Biochemist: The target is a DUF1353 domain-containing protein from unclassified Caudoviricetes.

Its sequence: MNVVVGYVDVPQMEPMPFTDRYMTVRDISVKYSIDGDQYHLVIPSGFVTDGASIPMVCWQIIGTPYSPRFIQAAIVHDYMCDNDWEVDLMSIIFRELLKLNNVSNDKAELMYRAVHAYMS

The starting nanobody: QVQLVESGGGPVEAGGSLRLSCAASGRIDDNYILAWFRQAPGKEREFLSVLPWGGPLASIADSVKGRFTMSRDPAKITVYLQMNGLKPEDTAVYYCAARDMVYGRTRGDPSVYDDWGQGTQVTVSS

Structural biologist: All the structures and binding effects we discuss are model predictions, not experimental findings.

Biochemist: Numbering each chain sequentially, what do the nanobody substitutions P52→F in CDR2 and V102→I in CDR3 do?

Structural biologist: Predicted affinity decreases sharply. In the parent, P52 rests against target D84 and W85, while V102 only grazes target D82. The variant cannot be placed reliably, so its contacts are unknown. A phenyl ring may be too large for the proline's space, but either substitution could be responsible.

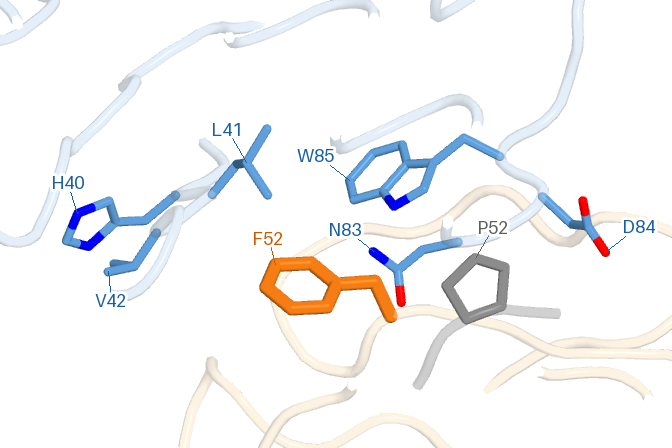
P52→F near target N83, D84 and W85, with the old side chain gray, the new one orange and target residues blue. Throughout, dashed lines are the polar contacts of just the one model drawn; the text goes by what most predictions agree on, which may be fewer bonds.

Biochemist: What about P56→L in CDR2 with D109→E in CDR3?

Structural biologist: That pair is strongly disfavored by the calculation. P56 sits in a hydrophobic patch of target I34, Y39, W85 and L89, whereas D109 has no lasting target contact. No dependable binding arrangement emerges. Leucine is also nonpolar, so proline's shape or rigidity may be what matters.

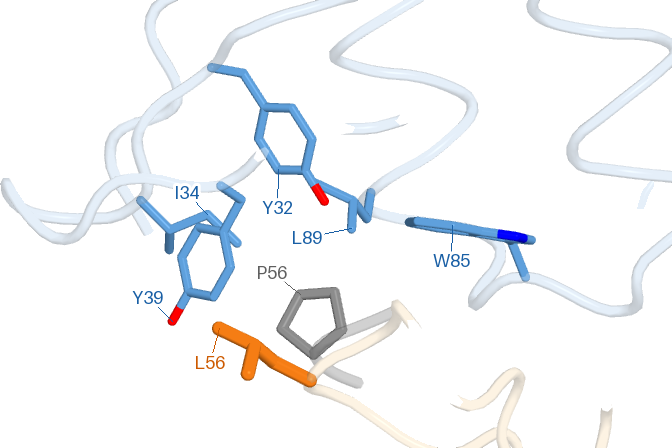
P56→L overlaid on the parent's pose, with target I34, Y39, W85 and L89.

Biochemist: And N31→L in CDR1 with A58→Y in CDR2?

Structural biologist: The predicted effect is strongly negative. Leucine cannot reproduce the hydrogen bond from N31 to target Y79, and tyrosine adds bulk where A58 just brushes target E86. Either could explain why the variant has no convincing placement.

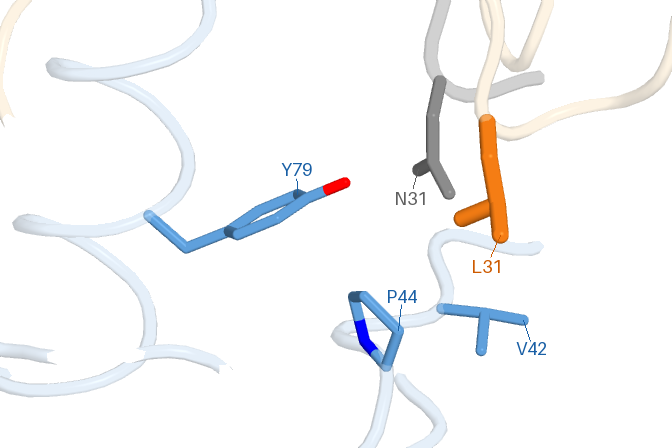
N31→L with target V42, P44 and Y79.

Biochemist: How does P56→L fare alongside R99→N in CDR3?

Structural biologist: It underperforms badly in silico. R99 forms a salt bridge with target D84, and asparagine has neither the charge nor the reach to replace it. With the proline also gone and the resulting complex uncertain, the two effects cannot be separated.

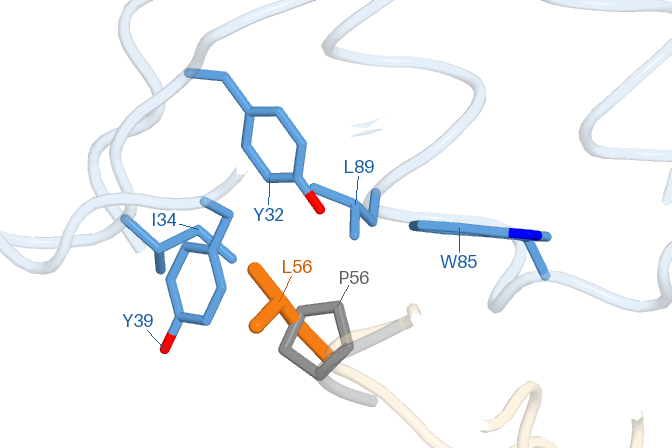
P56→L from this variant, laid onto the parent's pose beside target Y32, I34, Y39 and W85.

Biochemist: Suppose the substitutions are P52→A and R99→K.

Structural biologist: They are predicted to be very damaging, with no trustworthy docking. Alanine offers less surface to target D84 and W85 and frees the backbone. Lysine keeps the charge that attracts target D84 but lacks arginine's forked hydrogen-bonding group. Preserving charge is not enough in this pairing.

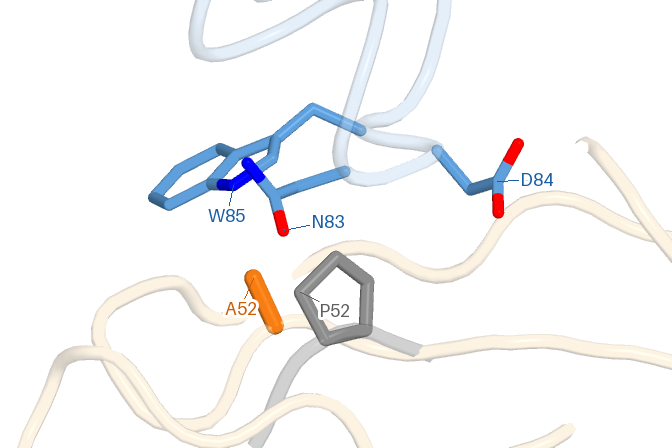
P52→A with target N83, D84 and W85.

Biochemist: What happens with I33→M in CDR1 and M101→I in CDR3?

Structural biologist: They are predicted to be tolerated, with essentially no change, so the parent stays. M33 lies against target N83 as isoleucine does. I101 keeps target Y79 and N83 but trades F47 for P44. Binder S59 gains hydrogen bonds to the target backbone from D84 to E86, while binder N31, P52 and P56 lose their contacts with target Y79, D84 and W85, respectively. These gains and losses may cancel.

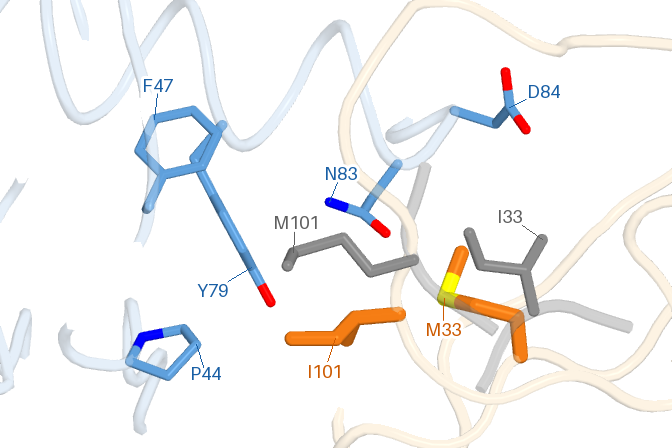
M101→I and I33→M with target P44, F47, Y79 and N83.

Biochemist: And P56→L with Y103→E in CDR3?

Structural biologist: Predicted affinity decreases steeply. Y103 leans on target V48 and hydrogen-bonds to target D50. Glutamate would remove the ring and bring a negative charge toward that aspartate. Repulsion is plausible, but the variant's position is unresolved and the proline changes too.

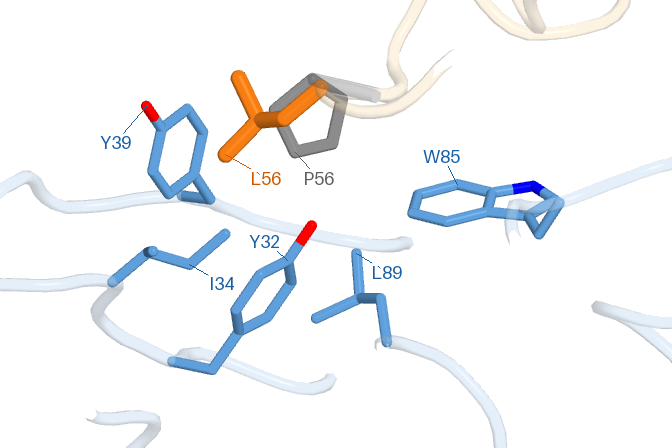
P56→L superimposed on the parent's pose, among target I34, Y39, W85 and L89.

Biochemist: What about neighbors in CDR2, G55→H and P56→V?

Structural biologist: The calculation strongly disfavors them and settles on no reliable complex. G55 skims target W85, beside the proline's hydrophobic patch. Replacing a flexible glycine and a constrained proline may reshape the turn. Every variant lacking P56 so far fares poorly, though each carries another substitution.

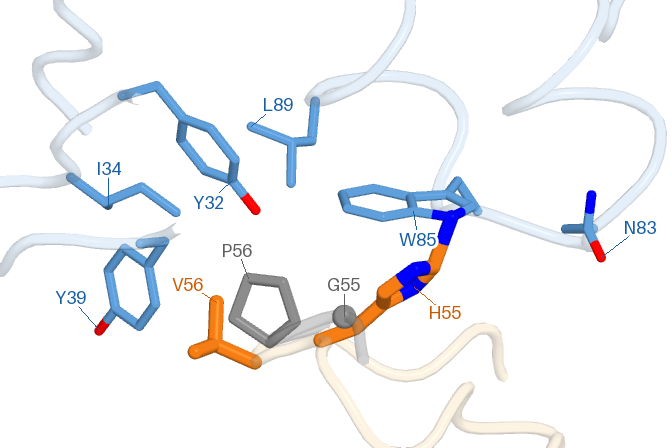
P56→V and G55→H with target I34, Y39, W85 and L89.

Biochemist: How do A58→G and Y103→D compare with the parent?

Structural biologist: They underperform by a wide margin in silico. Glycine removes the methyl group near target E86 and may loosen CDR2. Aspartate replaces the tyrosine at target V48 and D50, potentially setting acid against acid. Without a credible placement, both explanations remain inferences.

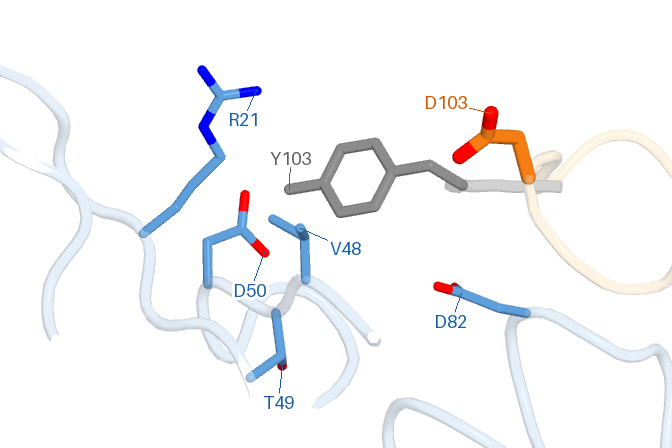
Y103→D overlaid on the parent's pose, with target R21, V48 and D50.

Biochemist: What comes of L57→M in CDR2 with R99→E?

Structural biologist: The predicted effect is large and negative, and the binding geometry is uncertain. L57 contacts target M1, E86 and L89, and methionine would preserve its nonpolar character. Glutamate reverses the charge facing target D84, making it the likelier cause, though this pair cannot prove it.

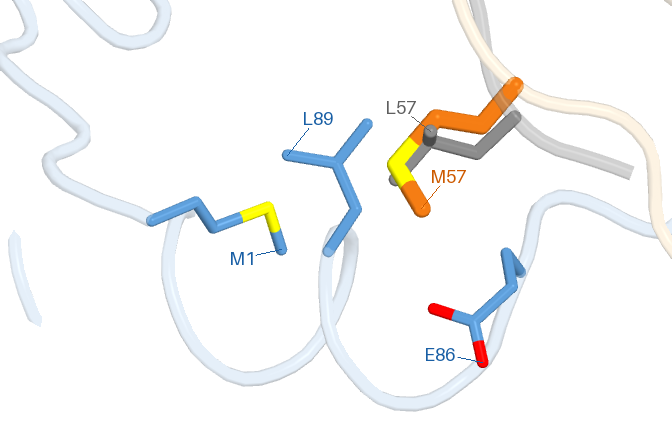
L57→M with target M1, E86 and L89.

Biochemist: And L57→F with V102→A?

Structural biologist: Predicted affinity increases, and this variant becomes the parent. F57 keeps target M1, E86 and L89 and also reaches I34, suggesting that the ring covers more of the hydrophobic patch. The backbone of A102 hydrogen-bonds to target N83, where valine only grazes D82. Either substitution may help. Elsewhere, binder D30 and the G54 backbone gain hydrogen bonds to target H40 and Y32, respectively. Binder N31 loses target Y79, and P56 loses target W85 and L89.

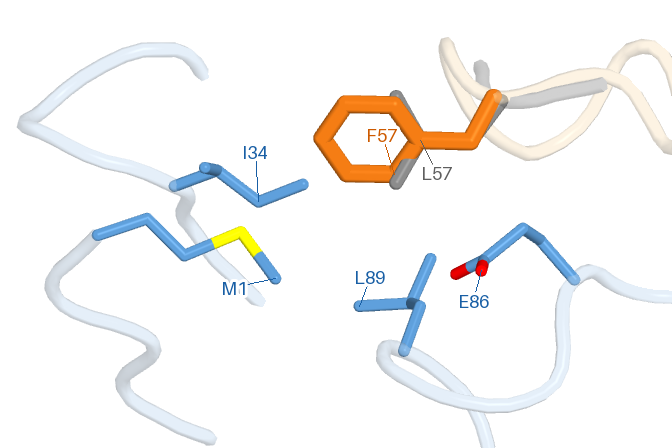
L57→F with target M1, I34, E86 and L89.

Biochemist: On that parent, what do M101→S and D109→E do?

Structural biologist: The calculation favors them, and both carry forward. M101 in this parent lies against target P44, F47 and Y79. Serine gives up F47, keeps the others and adds a hydrogen bond to Y79, so a small polar group seems to suit this spot. E109, like the aspartate, makes no persistent contact, and binder R105 loses a hydrogen bond to the backbone of target C81. Since D109→E is acceptable here, P56→L looks more responsible for their earlier joint result.

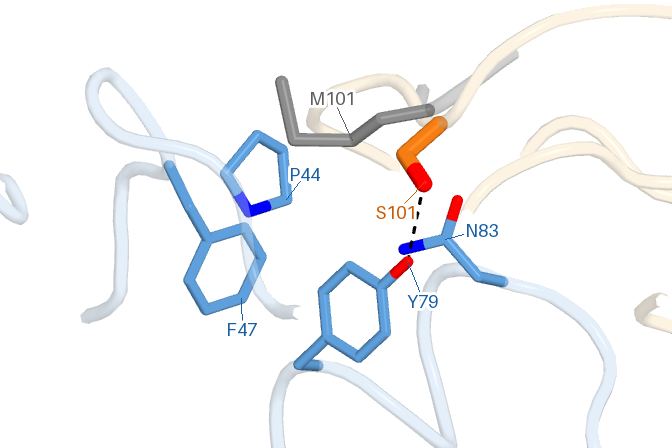
M101→S with target P44, F47, Y79 and N83.

Biochemist: What about I33→V with D100→E in CDR3?

Structural biologist: This pair is predicted to be advantageous and joins the parent. The smaller V33 still meets target N83, and neither acid at binder position 100 engages the target consistently, so the local contacts don't explain the gain. The interface does shift. Binder N31 regains its hydrogen bond to target Y79, and P56 returns to target W85 and L89, while binder D30 and G54 release target H40 and Y32.

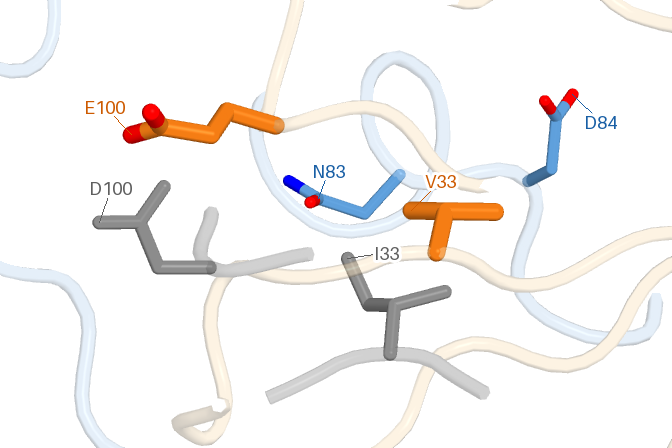
I33→V and D100→E with target N83 and D84.

Biochemist: How do S101→R and A102→L fare?

Structural biologist: They underperform in silico and are not kept. S101 now hydrogen-bonds to target N83, whereas arginine finds no stable partner. A102 grazes target D82, and leucine makes only glancing contact with target P44, F47 and N83. Binder Y103 and G104 also lose their hydrogen bonds to target D50 and D82, suggesting that the added bulk displaces CDR3.

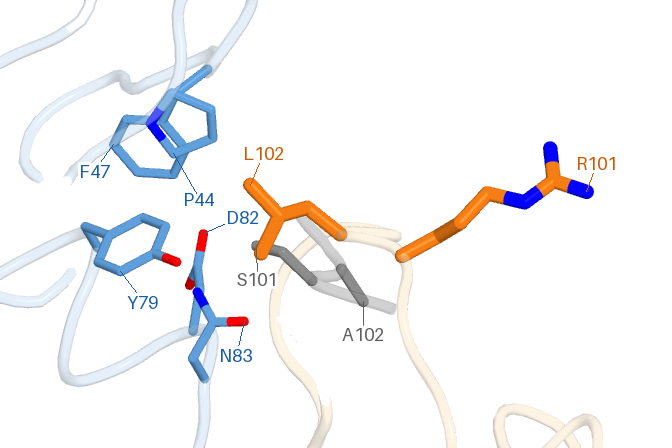
S101→R and A102→L with target P44, F47, D82 and N83.

Biochemist: And G54→L in CDR2 with R99→N?

Structural biologist: The predicted effect is negative, so the parent stands. L54 turns a faint contact with target W85 into fuller packing against W85 and H40, and binder R107 settles against target D84. However, N99 loses both the salt bridge to target D84 and a hydrogen bond to the D82 backbone, and Y103 lets go of target D50. The added packing apparently cannot replace those polar links.

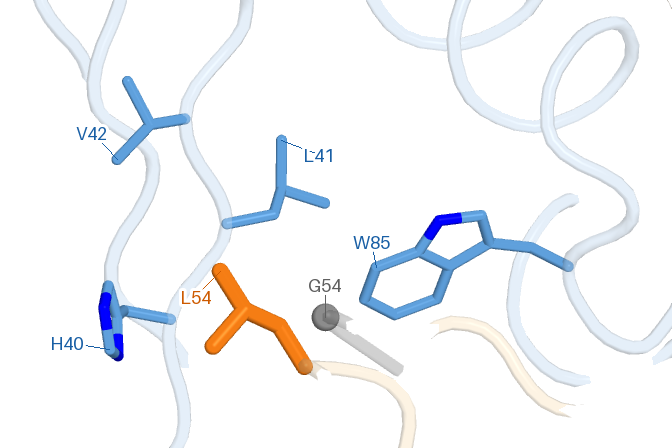
G54→L with target H40, L41, V42 and W85.

Biochemist: What do G54→S and G55→D do together?

Structural biologist: Predicted affinity decreases, and neither is retained. Both new side chains meet target W85 more fully than the glycines do, and D55 hydrogen-bonds to the backbone of target E86. Yet P56 loses target W85, and Y103 no longer rests against target D50. The glycines may permit a turn that seats the proline better.

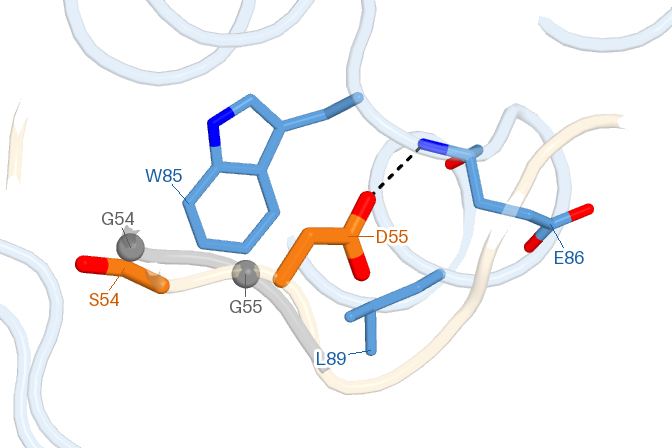
G55→D and G54→S with target W85, E86 and L89.

Biochemist: And S101→Y with G104→H in CDR3?

Structural biologist: They are disfavored by the calculation, leaving the parent unchanged. Y101 reaches target F47 but gives up serine's hydrogen bond to target N83. H104 merely brushes target D82, where glycine makes a backbone hydrogen bond. Binder R107 gains packing against target D84, while Y103 loses its packing against target D50. Larger residues again seem to hinder this loop's close approach.

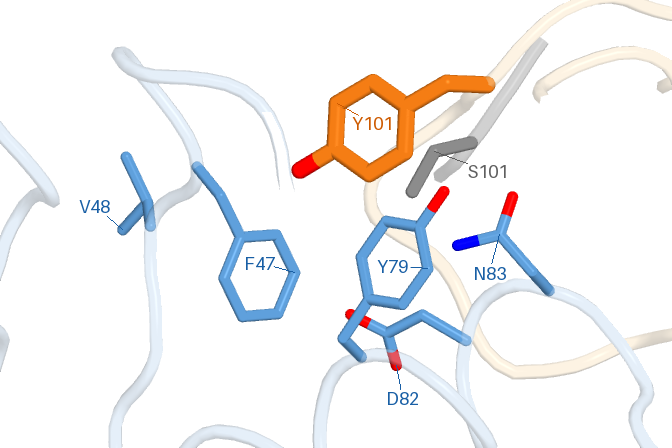
S101→Y with target F47, Y79, D82 and N83.

Biochemist: Which design is best overall?

Structural biologist: The one carrying I33→V, L57→F, D100→E, M101→S, V102→A and D109→E. It far outperforms the starting nanobody in silico, although confidence in its predicted interface is only moderate.

Its sequence: QVQLVESGGGPVEAGGSLRLSCAASGRIDDNYVLAWFRQAPGKEREFLSVLPWGGPFASIADSVKGRFTMSRDPAKITVYLQMNGLKPEDTAVYYCAARESAYGRTRGEPSVYDDWGQGTQVTVSS

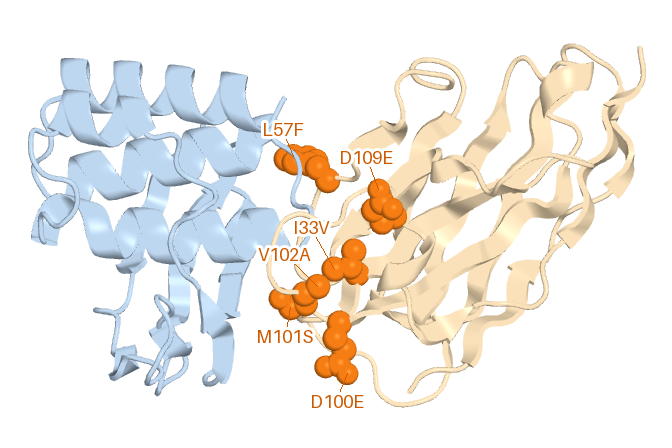
The whole final complex, with the target pale blue, the binder pale orange and side chains that differ from the start as orange spheres.

Biochemist: So what does this target want from a binder?

Structural biologist: The predictions favor a hydrophobic CDR2 surface beside a polar CDR3 network. In CDR2, that means compact P52 against target N83, D84 and W85, P56 against target Y39, W85 and L89, and aromatic F57 reaching target M1, I34 and L89. In CDR1, N31 hydrogen-bonds to target Y79, and a modest nonpolar residue at 33 meets target N83.

In CDR3, they favor R99 for the salt bridge to target D84, Y103 for the hydrogen bond to target D50, and small residues at 101, 102 and 104, close to target D82 and N83.

They disfavor variants that replace either proline or R99, put an acid at 103, or add bulk at binder 54, 55, 101, 102 or 104, even when new contacts appear. Because the substitutions all come in pairs, each single-position preference remains an inference.